# Mutating a nanobody against a DUF3194 domain-containing protein from Thermoprotei

Target sequence: MDKRVREIGIKLEELDLDKLSAILEKVEREISNYLKEKIPRKAEYDLVLCIDRNDKITLYIDLRIIGIYDDIINYDRIVGDAINVARKAFEREIRKYRKDKGFPIRS

Starting nanobody, numbered sequentially along the chain: QVQLVESGGGLVRTGGSLRLSCAASGSSRRIYFFKWYRQAPGLQREWIATINYYGETDYASSVEGRFTGSRENEETVYLYLNNLEPEDTAVYYCEVLLVFSVEGYWGQGTQVTVSS

Predicted complex (target, then binder):
């Protein structure tokens, strides 16, 4: 029931620490809400988020579910779907600041 | 809150080796990345290695094959510098990135001097 780090790299301009912190909080909230809806109440999870800032912004996601009923519940699929929730939230928030090739800049 | 101490620098001859260490203390959260940088006089700081939470490593092309990073534990990493050349002379810095944080913490650096 372990899921490894997933990198999501986007080259950005003008993104300071306050904006990155707000993005990280929103991403954490969205994946946590998703997990609370999808896993049994007695199941536990360990979620780690880290943003690395080199020449681009990369979100690392590490999610592990310690669950019950694992012969009935496909936790590997739930982990994958939860990581997609986090990835989509991150990409949505970051897109507001992107000036590189790719998605359009919001007017 | 987080204190970082780099150590292991010194004066060596061309072809020599050194082991640098970076020890972190006082962190209330897990350390996800240890990163190594160096800065030669008059130049910009250069990234050279990253060691992640699982001990996986990544290197700049300028040092790949000569430098090896390893994670001793959650709070300590080493950087092995082999086949040193005068161009490797620099102050070597460690940076840590904590989980659930966007802010990095830096040490004061350790001097490596490679003589001909």
């Amino acid at each position: 029931m372990d899921k490894r780090v997933r990198e999501i790299g986007i080259k950005l301009e003008e993104l300071d620490l306050d904006k990155l912190s707000a993005i990280l909080e929103k991403v954490e909230r969205e994946i946590s809400n998703y997990l609370k809806e999808k896993i049994p109440r007695k199941a536990e999870y360990d979620l780690v988020l880290c943003i690395d800032r080199n020449d681009k912004i990369t979100l690392y996601i590490d999610l592990r579910i310690i669950g019950i009923y694992d012969d009935i519940i496909n936790y590997d699929r739930i982990v994958g779907d939860a990581i997609n929730v986090a990835r989509k939230a991150f990409e949505r928030e970051i897109r507001k600041y992107r000036k590189d090739k790719g998605f359009p800049i919001r007017s | 809150q987080v204190q970082l101490v780099e150590s292991g620098g010194g004066l060596v001859r061309t072809g020599g080796s050194l082991r640098l260490s970076c020890a972190a203390s006082g962190s209330s959260r897990r350390i996800y990345f240890f990163k190594w940088y160096r800065q030669a006089p008059g130049l910009q700081r250069e990234w050279i290695a990253t060691i992640n939470y699982y001990g996986e490593t990544d290197y700049a092309s300028s040092v790949e094959g000569r430098f090896t990073g390893s994670r001793e534990n959650e709070e300590t990493v080493y950087l092995y510098l082999n086949n040193l050349e005068p161009e490797d002379t620099a102050v070597y810095y460690c940076e840590v990135l904590l989980v659930f944080s966007v802010e990095g913490y830096w040490g004061q650096g350790t001097q490596v001097t490679v003589s001909s």

All structures and binding outcomes described here were computed, and none was measured in an experiment.

## V102G

The CDR3 mutation V102G lowered predicted affinity relative to the starting nanobody, which remained the working design. V102 had rested against target helix residues L17, L20 and S21 and strand residue I51. The mutant could not be placed reliably on the target, plausibly because glycine left this largely hydrophobic patch uncovered.

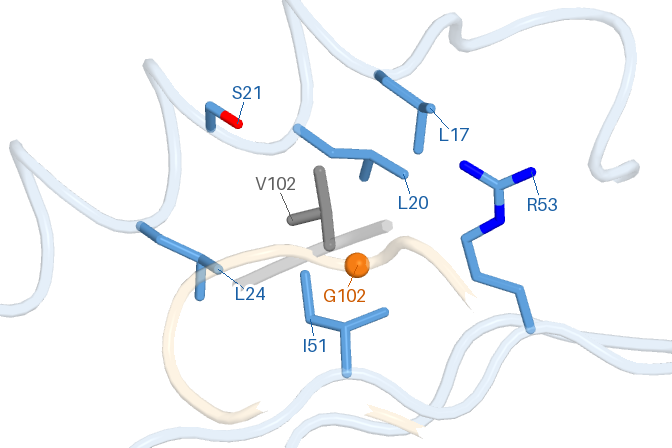
V102G near target L17, L20, S21, L24, I51 and R53, with the old side chain gray, the new residue orange and target residues blue. In every panel, a dashed line is a polar contact in that particular model; the text goes by what most predictions agree on, which may be fewer bonds.

## Y54F

Y54F, in CDR2, was disfavored by the calculation. The tyrosine had both packed against target D62 and hydrogen-bonded to it. Phenylalanine keeps the ring but has no hydroxyl to offer a carboxylate, a possible explanation, although the mutant's binding mode was too uncertain to inspect.

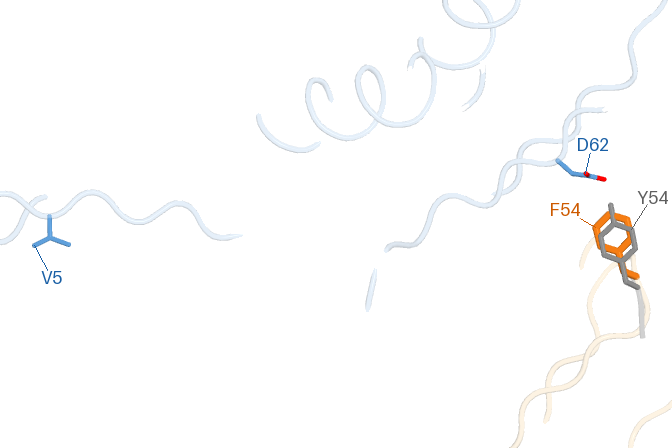
Y54F beside target V5 and D62.

## S101P

With S101P in CDR3, computed binding went down sharply. Serine had only grazed target L24 and I51, yet the mutant yielded no trustworthy complex. The cause may have been the backbone, since proline restricts its shape and lacks the amide hydrogen used in strand pairing.

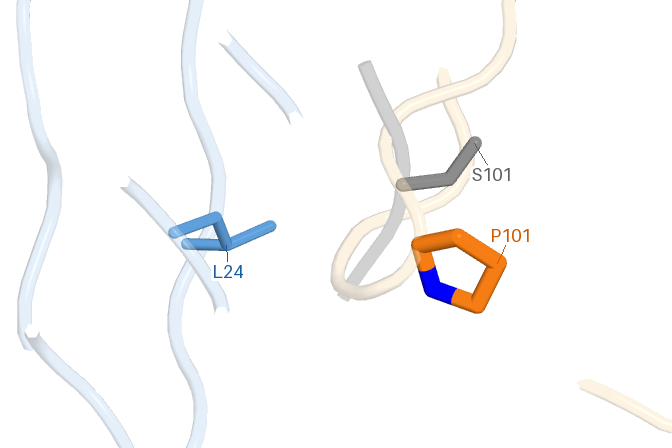
S101P near target L24, with the mutant laid onto the earlier design's pose.

## N52V/S101G

The double mutation N52V/S101G was predicted to strengthen binding, and the mutant became the working design. CDR2 position 52 had no lasting target contact as either residue. In CDR3, G101 formed a backbone hydrogen bond with the backbone of target I51, extending the pairing between binder F100 and target L49.

Binder K35 also gained a hydrogen bond to target Y60, and binder L97 reached target I51. Meanwhile, F100 left target V48, and binder E95 came near the similarly charged target D52. Better strand pairing may have helped, but neither mutation could be credited separately.

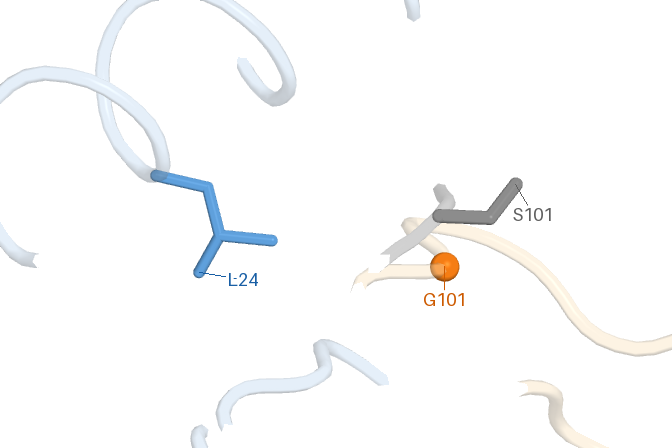
S101G beside target L24.

## V99S/F100M

Predicted affinity was about the same with V99S/F100M in CDR3, and the pair was not kept. V99 had packed against target V48, whereas serine only brushed L47, V48 and L49. M100 preserved the backbone bond and packing with target L49 while reaching L24, E25 and E28 on the helix. That gain may have offset the losses, which included binder Y32 against target Y60 and binder L97 against target I51.

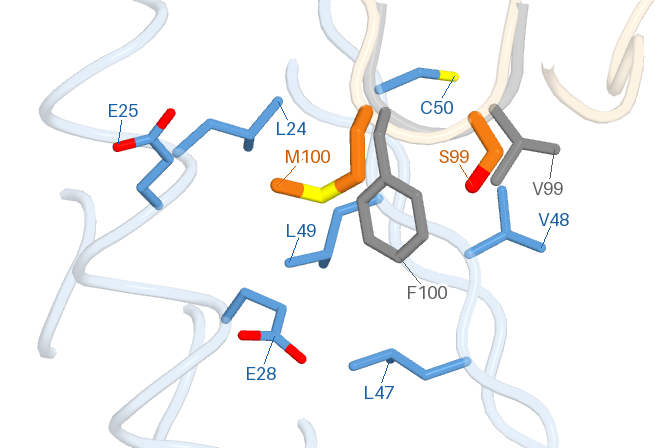
V99S/F100M with target L24, E25, E28 and L47 through C50.

## G104N

G104N, in CDR3, was predicted to be harmful and was dropped. Asparagine made a hydrogen bond to target D52, which glycine had scarcely touched, but binder Y54 lost its bond to target D62. A new polar contact may bring no net benefit when another is given up.

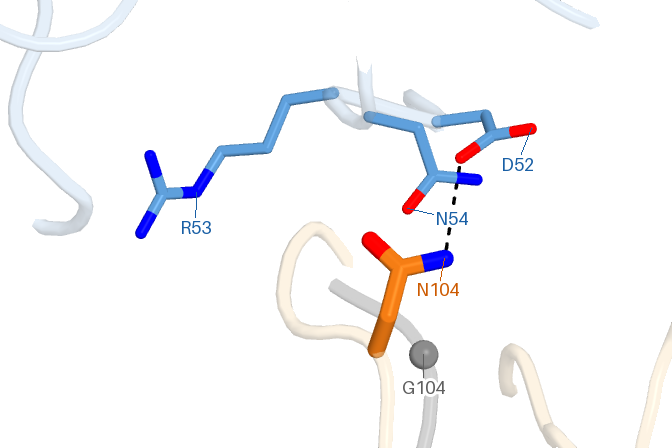
G104N near target D52, R53 and N54.

## L97T/F100Y

The calculation strongly disfavored the CDR3 pair L97T/F100Y. Leucine had covered target C50, I51, D52 and Y60, while the smaller, polar threonine only skimmed C50 and I51. Y100 kept its contacts with target L49, packed against V48 and hydrogen-bonded to the L47 backbone.

Elsewhere, binder Y53 replaced Y54 in bonding to target D62, binder F33 met target C50, binder K35 lost its bond to target Y60, and binder E95 moved off target D52. Reduced packing at position 97 was a plausible cause, though the mutations were not tested apart.

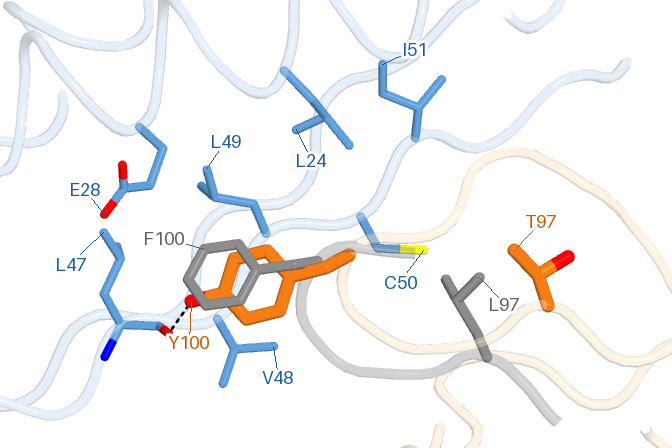
L97T/F100Y with target L24, E28 and L47 through I51.

## V102I

V102I was predicted to weaken binding. Valine had lain against target L17, L20 and S21, but isoleucine retained only L17. Even a single added methylene seemed to seat this CDR3 residue less well, suggesting that shape mattered as well as hydrophobicity.

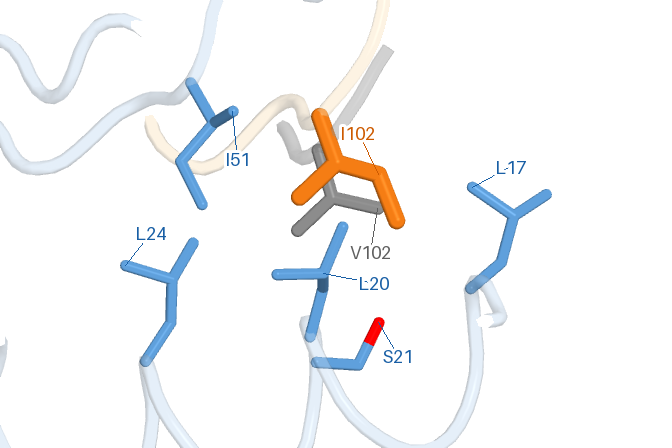
V102I among target L17, L20, S21, L24 and I51.

## L97F

Computed binding went up with L97F, which joined the working design. Leucine had contacted target C50, I51, D52 and Y60, and the phenyl ring settled over C50 and D52. Elsewhere in CDR3, E95 gained a hydrogen bond to target N54, and E103 a salt bridge with target R53. The flat ring may have positioned CDR3 to engage that target loop.

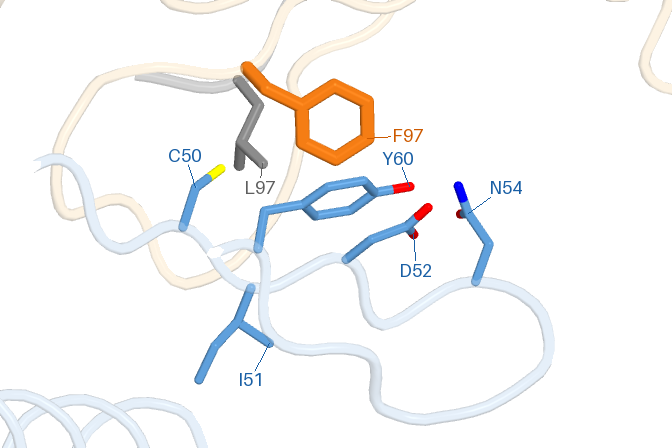
L97F with target C50, I51, D52, N54 and Y60.

## F33M

F33M, in CDR1, was favored by the calculation and carried forward. Both side chains packed against target Y60, and no other contact changed. Flexible methionine might have fitted the tyrosine ring more comfortably, but the contacts did not explain the gain.

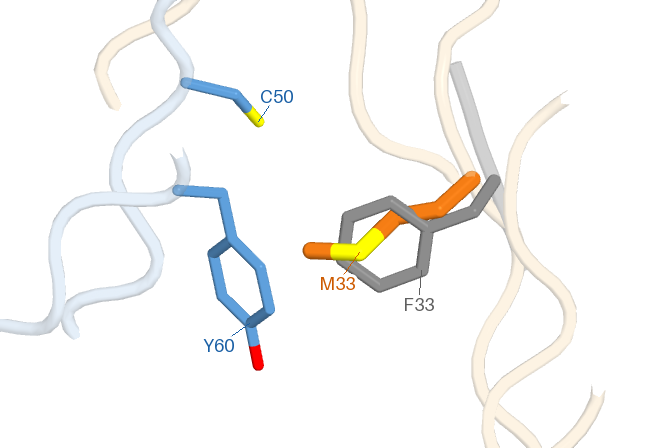
F33M beside target C50 and Y60.

## R30Y

Predicted affinity was lower for R30Y, so arginine stayed in CDR1. It had formed a salt bridge with target D46, whereas neutral tyrosine found no stable partner. The bridge between binder E103 and target R53 also disappeared, making lost charge pairing a likely reason.

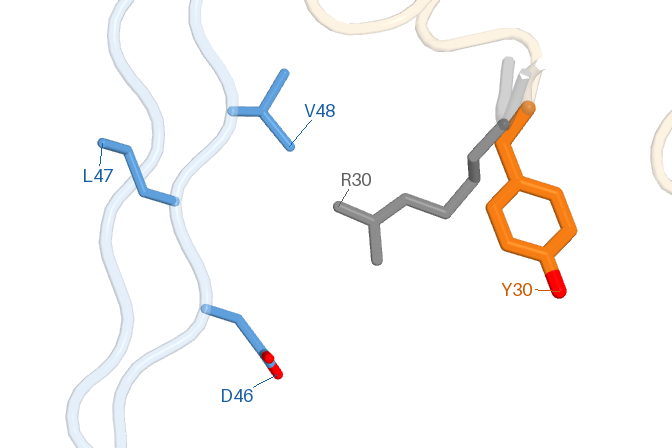
R30Y near target D46, L47 and V48.

## G101M

G101M brought computed binding down. The backbone bond to target I51 survived, but the methionine side chain added no packing of its own. Binder V102 gained target I51 while binder F97 lost target C50, suggesting that CDR3 shifted to accommodate the bulk.

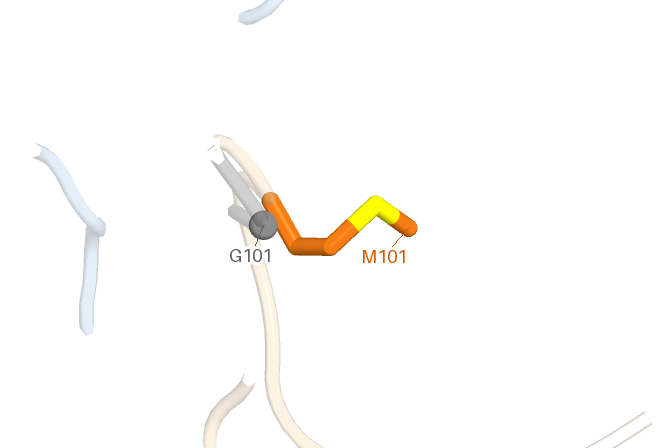
G101M, with no target residue close enough to be drawn.

## Y53T/G101L

Together, Y53T/G101L were predicted to weaken binding. Neither tyrosine nor threonine at CDR2 position 53 held a steady target contact. L101 kept the backbone bond to target I51, while binder F97 lost target C50 and binder V102 traded target S21 for I51. The resemblance to G101M pointed toward bulk at position 101, although Y53T could have contributed.

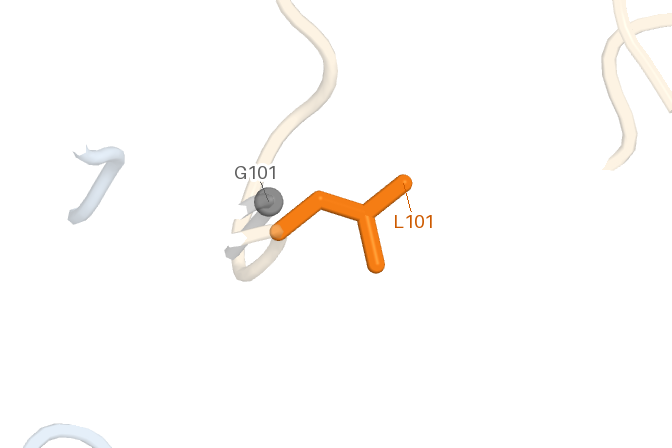
G101L, with no target residue near enough to show.

## G101S

Restoring serine with G101S was predicted to be harmless but brought no gain, so glycine stayed. The backbone bond to target I51 persisted and therefore did not require glycine, a caution against crediting S101G alone for the earlier improvement. Binder F97 lost target C50 here too, so that loss could not by itself explain the results with methionine and leucine.

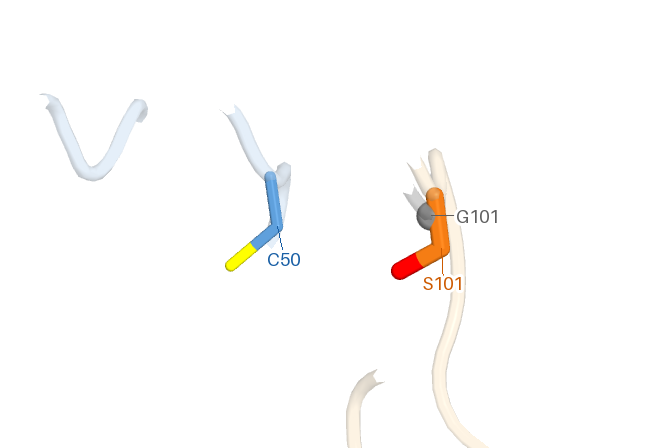
G101S with target C50.

## F97I

The calculation disfavored F97I. In the working design, phenylalanine now touched target I51 as well as C50 and D52, and isoleucine kept only the latter pair. Binder E103 gained a backbone bond with target I51 but lost its salt bridge to R53, and binder E95 lost its bond to target N54. Both lost links had arrived with L97F, supporting the idea that the ring helped position CDR3.

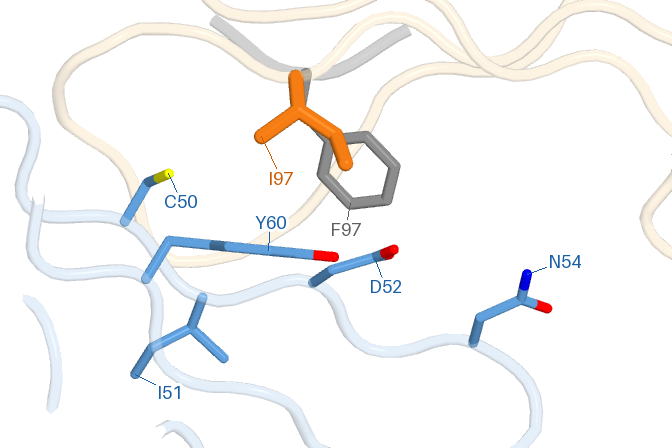
F97I with target C50, I51, D52, N54 and Y60.

## Y32M/F97W

Predicted affinity was far lower with Y32M/F97W. In CDR1, Y32 had spanned target V48, C50, Y60 and D62 and hydrogen-bonded to D62, while F97 had covered target C50, I51 and D52. No dependable arrangement emerged for the mutant. Losing the tyrosine, crowding in a tryptophan, or both could have been responsible.

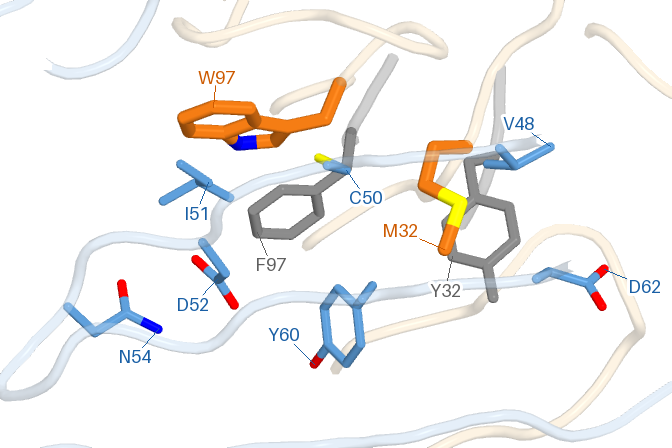
Y32M/F97W with target V48, C50, I51, D52, N54, Y60 and D62.

## G101H

G101H was predicted to be harmful. Histidine retained the backbone bond to target I51, which also picked up packing from binder V102 and a backbone bond from binder E103, while binder F97 lost target C50. These contacts gave no clear explanation, but the result fitted a preference for small residues at position 101.

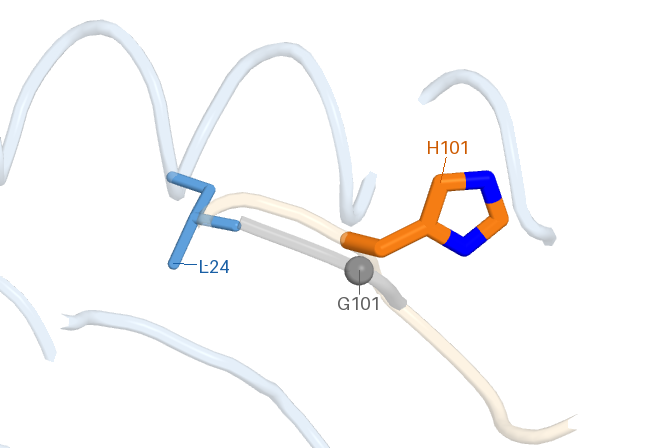
G101H beside target L24.

## E95T

Computed binding fell with E95T in CDR3. Glutamate had sat near the negative charge of target D52 but also hydrogen-bonded to target N54, and threonine made no persistent contact. The backbone bond with target L49 passed from binder F100 to V99, and F100 met target L24 and E25. Binder R30 lost its bridge to target D46, and binder Y32 left target Y60. These disruptions apparently outweighed any relief of charge repulsion.

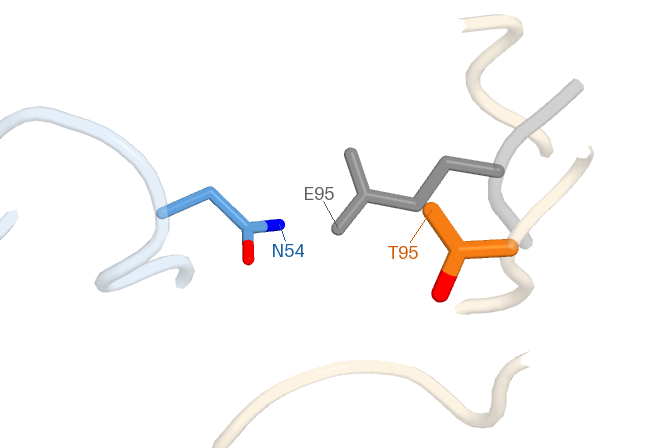
E95T beside target N54.

## V102Y

V102Y was predicted to weaken binding greatly. Tyrosine contacted target L17, L20, S21 and L24, as valine had in the working design, and added a hydrogen bond to S21. The contacts alone did not account for the drop, though the ring may have been too large for a site where isoleucine was already disfavored.

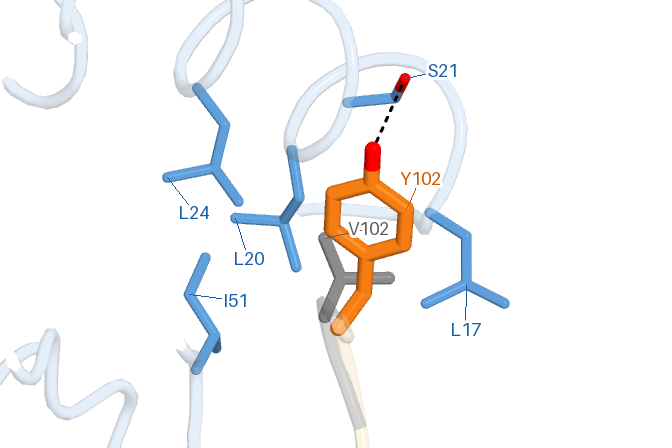
V102Y among target L17, L20, S21, L24 and I51.

## F33M/N52V/L97F/S101G

The best design overall carried F33M/N52V/L97F/S101G. Its predicted affinity was far higher than that of the starting nanobody, and its interface was modelled with confidence.

Final sequence: QVQLVESGGGLVRTGGSLRLSCAASGSSRRIYMFKWYRQAPGLQREWIATIVYYGETDYASSVEGRFTGSRENEETVYLYLNNLEPEDTAVYYCEVFLVFGVEGYWGQGTQVTVSS

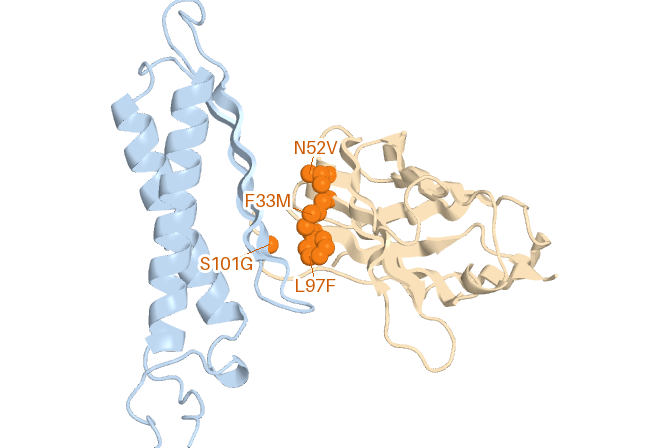
The whole final complex, with the target pale blue, the binder pale orange and side chains that differ from the start as orange spheres.

## What the predictions favored

The predictions favored a CDR3 that paired with a target strand, the backbones of binder positions 100 and 101 bonding to target L49 and I51. Glycine or serine suited position 101. Next to it, valine fitted the target helix around L17, L20, S21 and L24 better than glycine, isoleucine or tyrosine. Positions 99 and 100 seemed more tolerant, accepting serine and methionine together.

Over the target's strands, phenylalanine was preferred to leucine or isoleucine at binder position 97, and methionine to phenylalanine at position 33, against target Y60. Binder Y32 covered much of this surface, though it was never mutated alone. Around it, binder R30, K35 and E103 formed salt bridges with target D46, D52 and R53, respectively, and binder E95 and framework Y37 hydrogen-bonded to target N54. Tyrosine was preferred to phenylalanine at binder position 54 when it bonded to target D62, although it ended up against target R64.

The changes to avoid, by these predictions, were proline or bulk at binder position 101, resizing V102, asparagine at 104, removing the charged side chains of R30 or E95, and the pairs L97T/F100Y and Y32M/F97W. An added hydrogen bond did not by itself raise predicted affinity.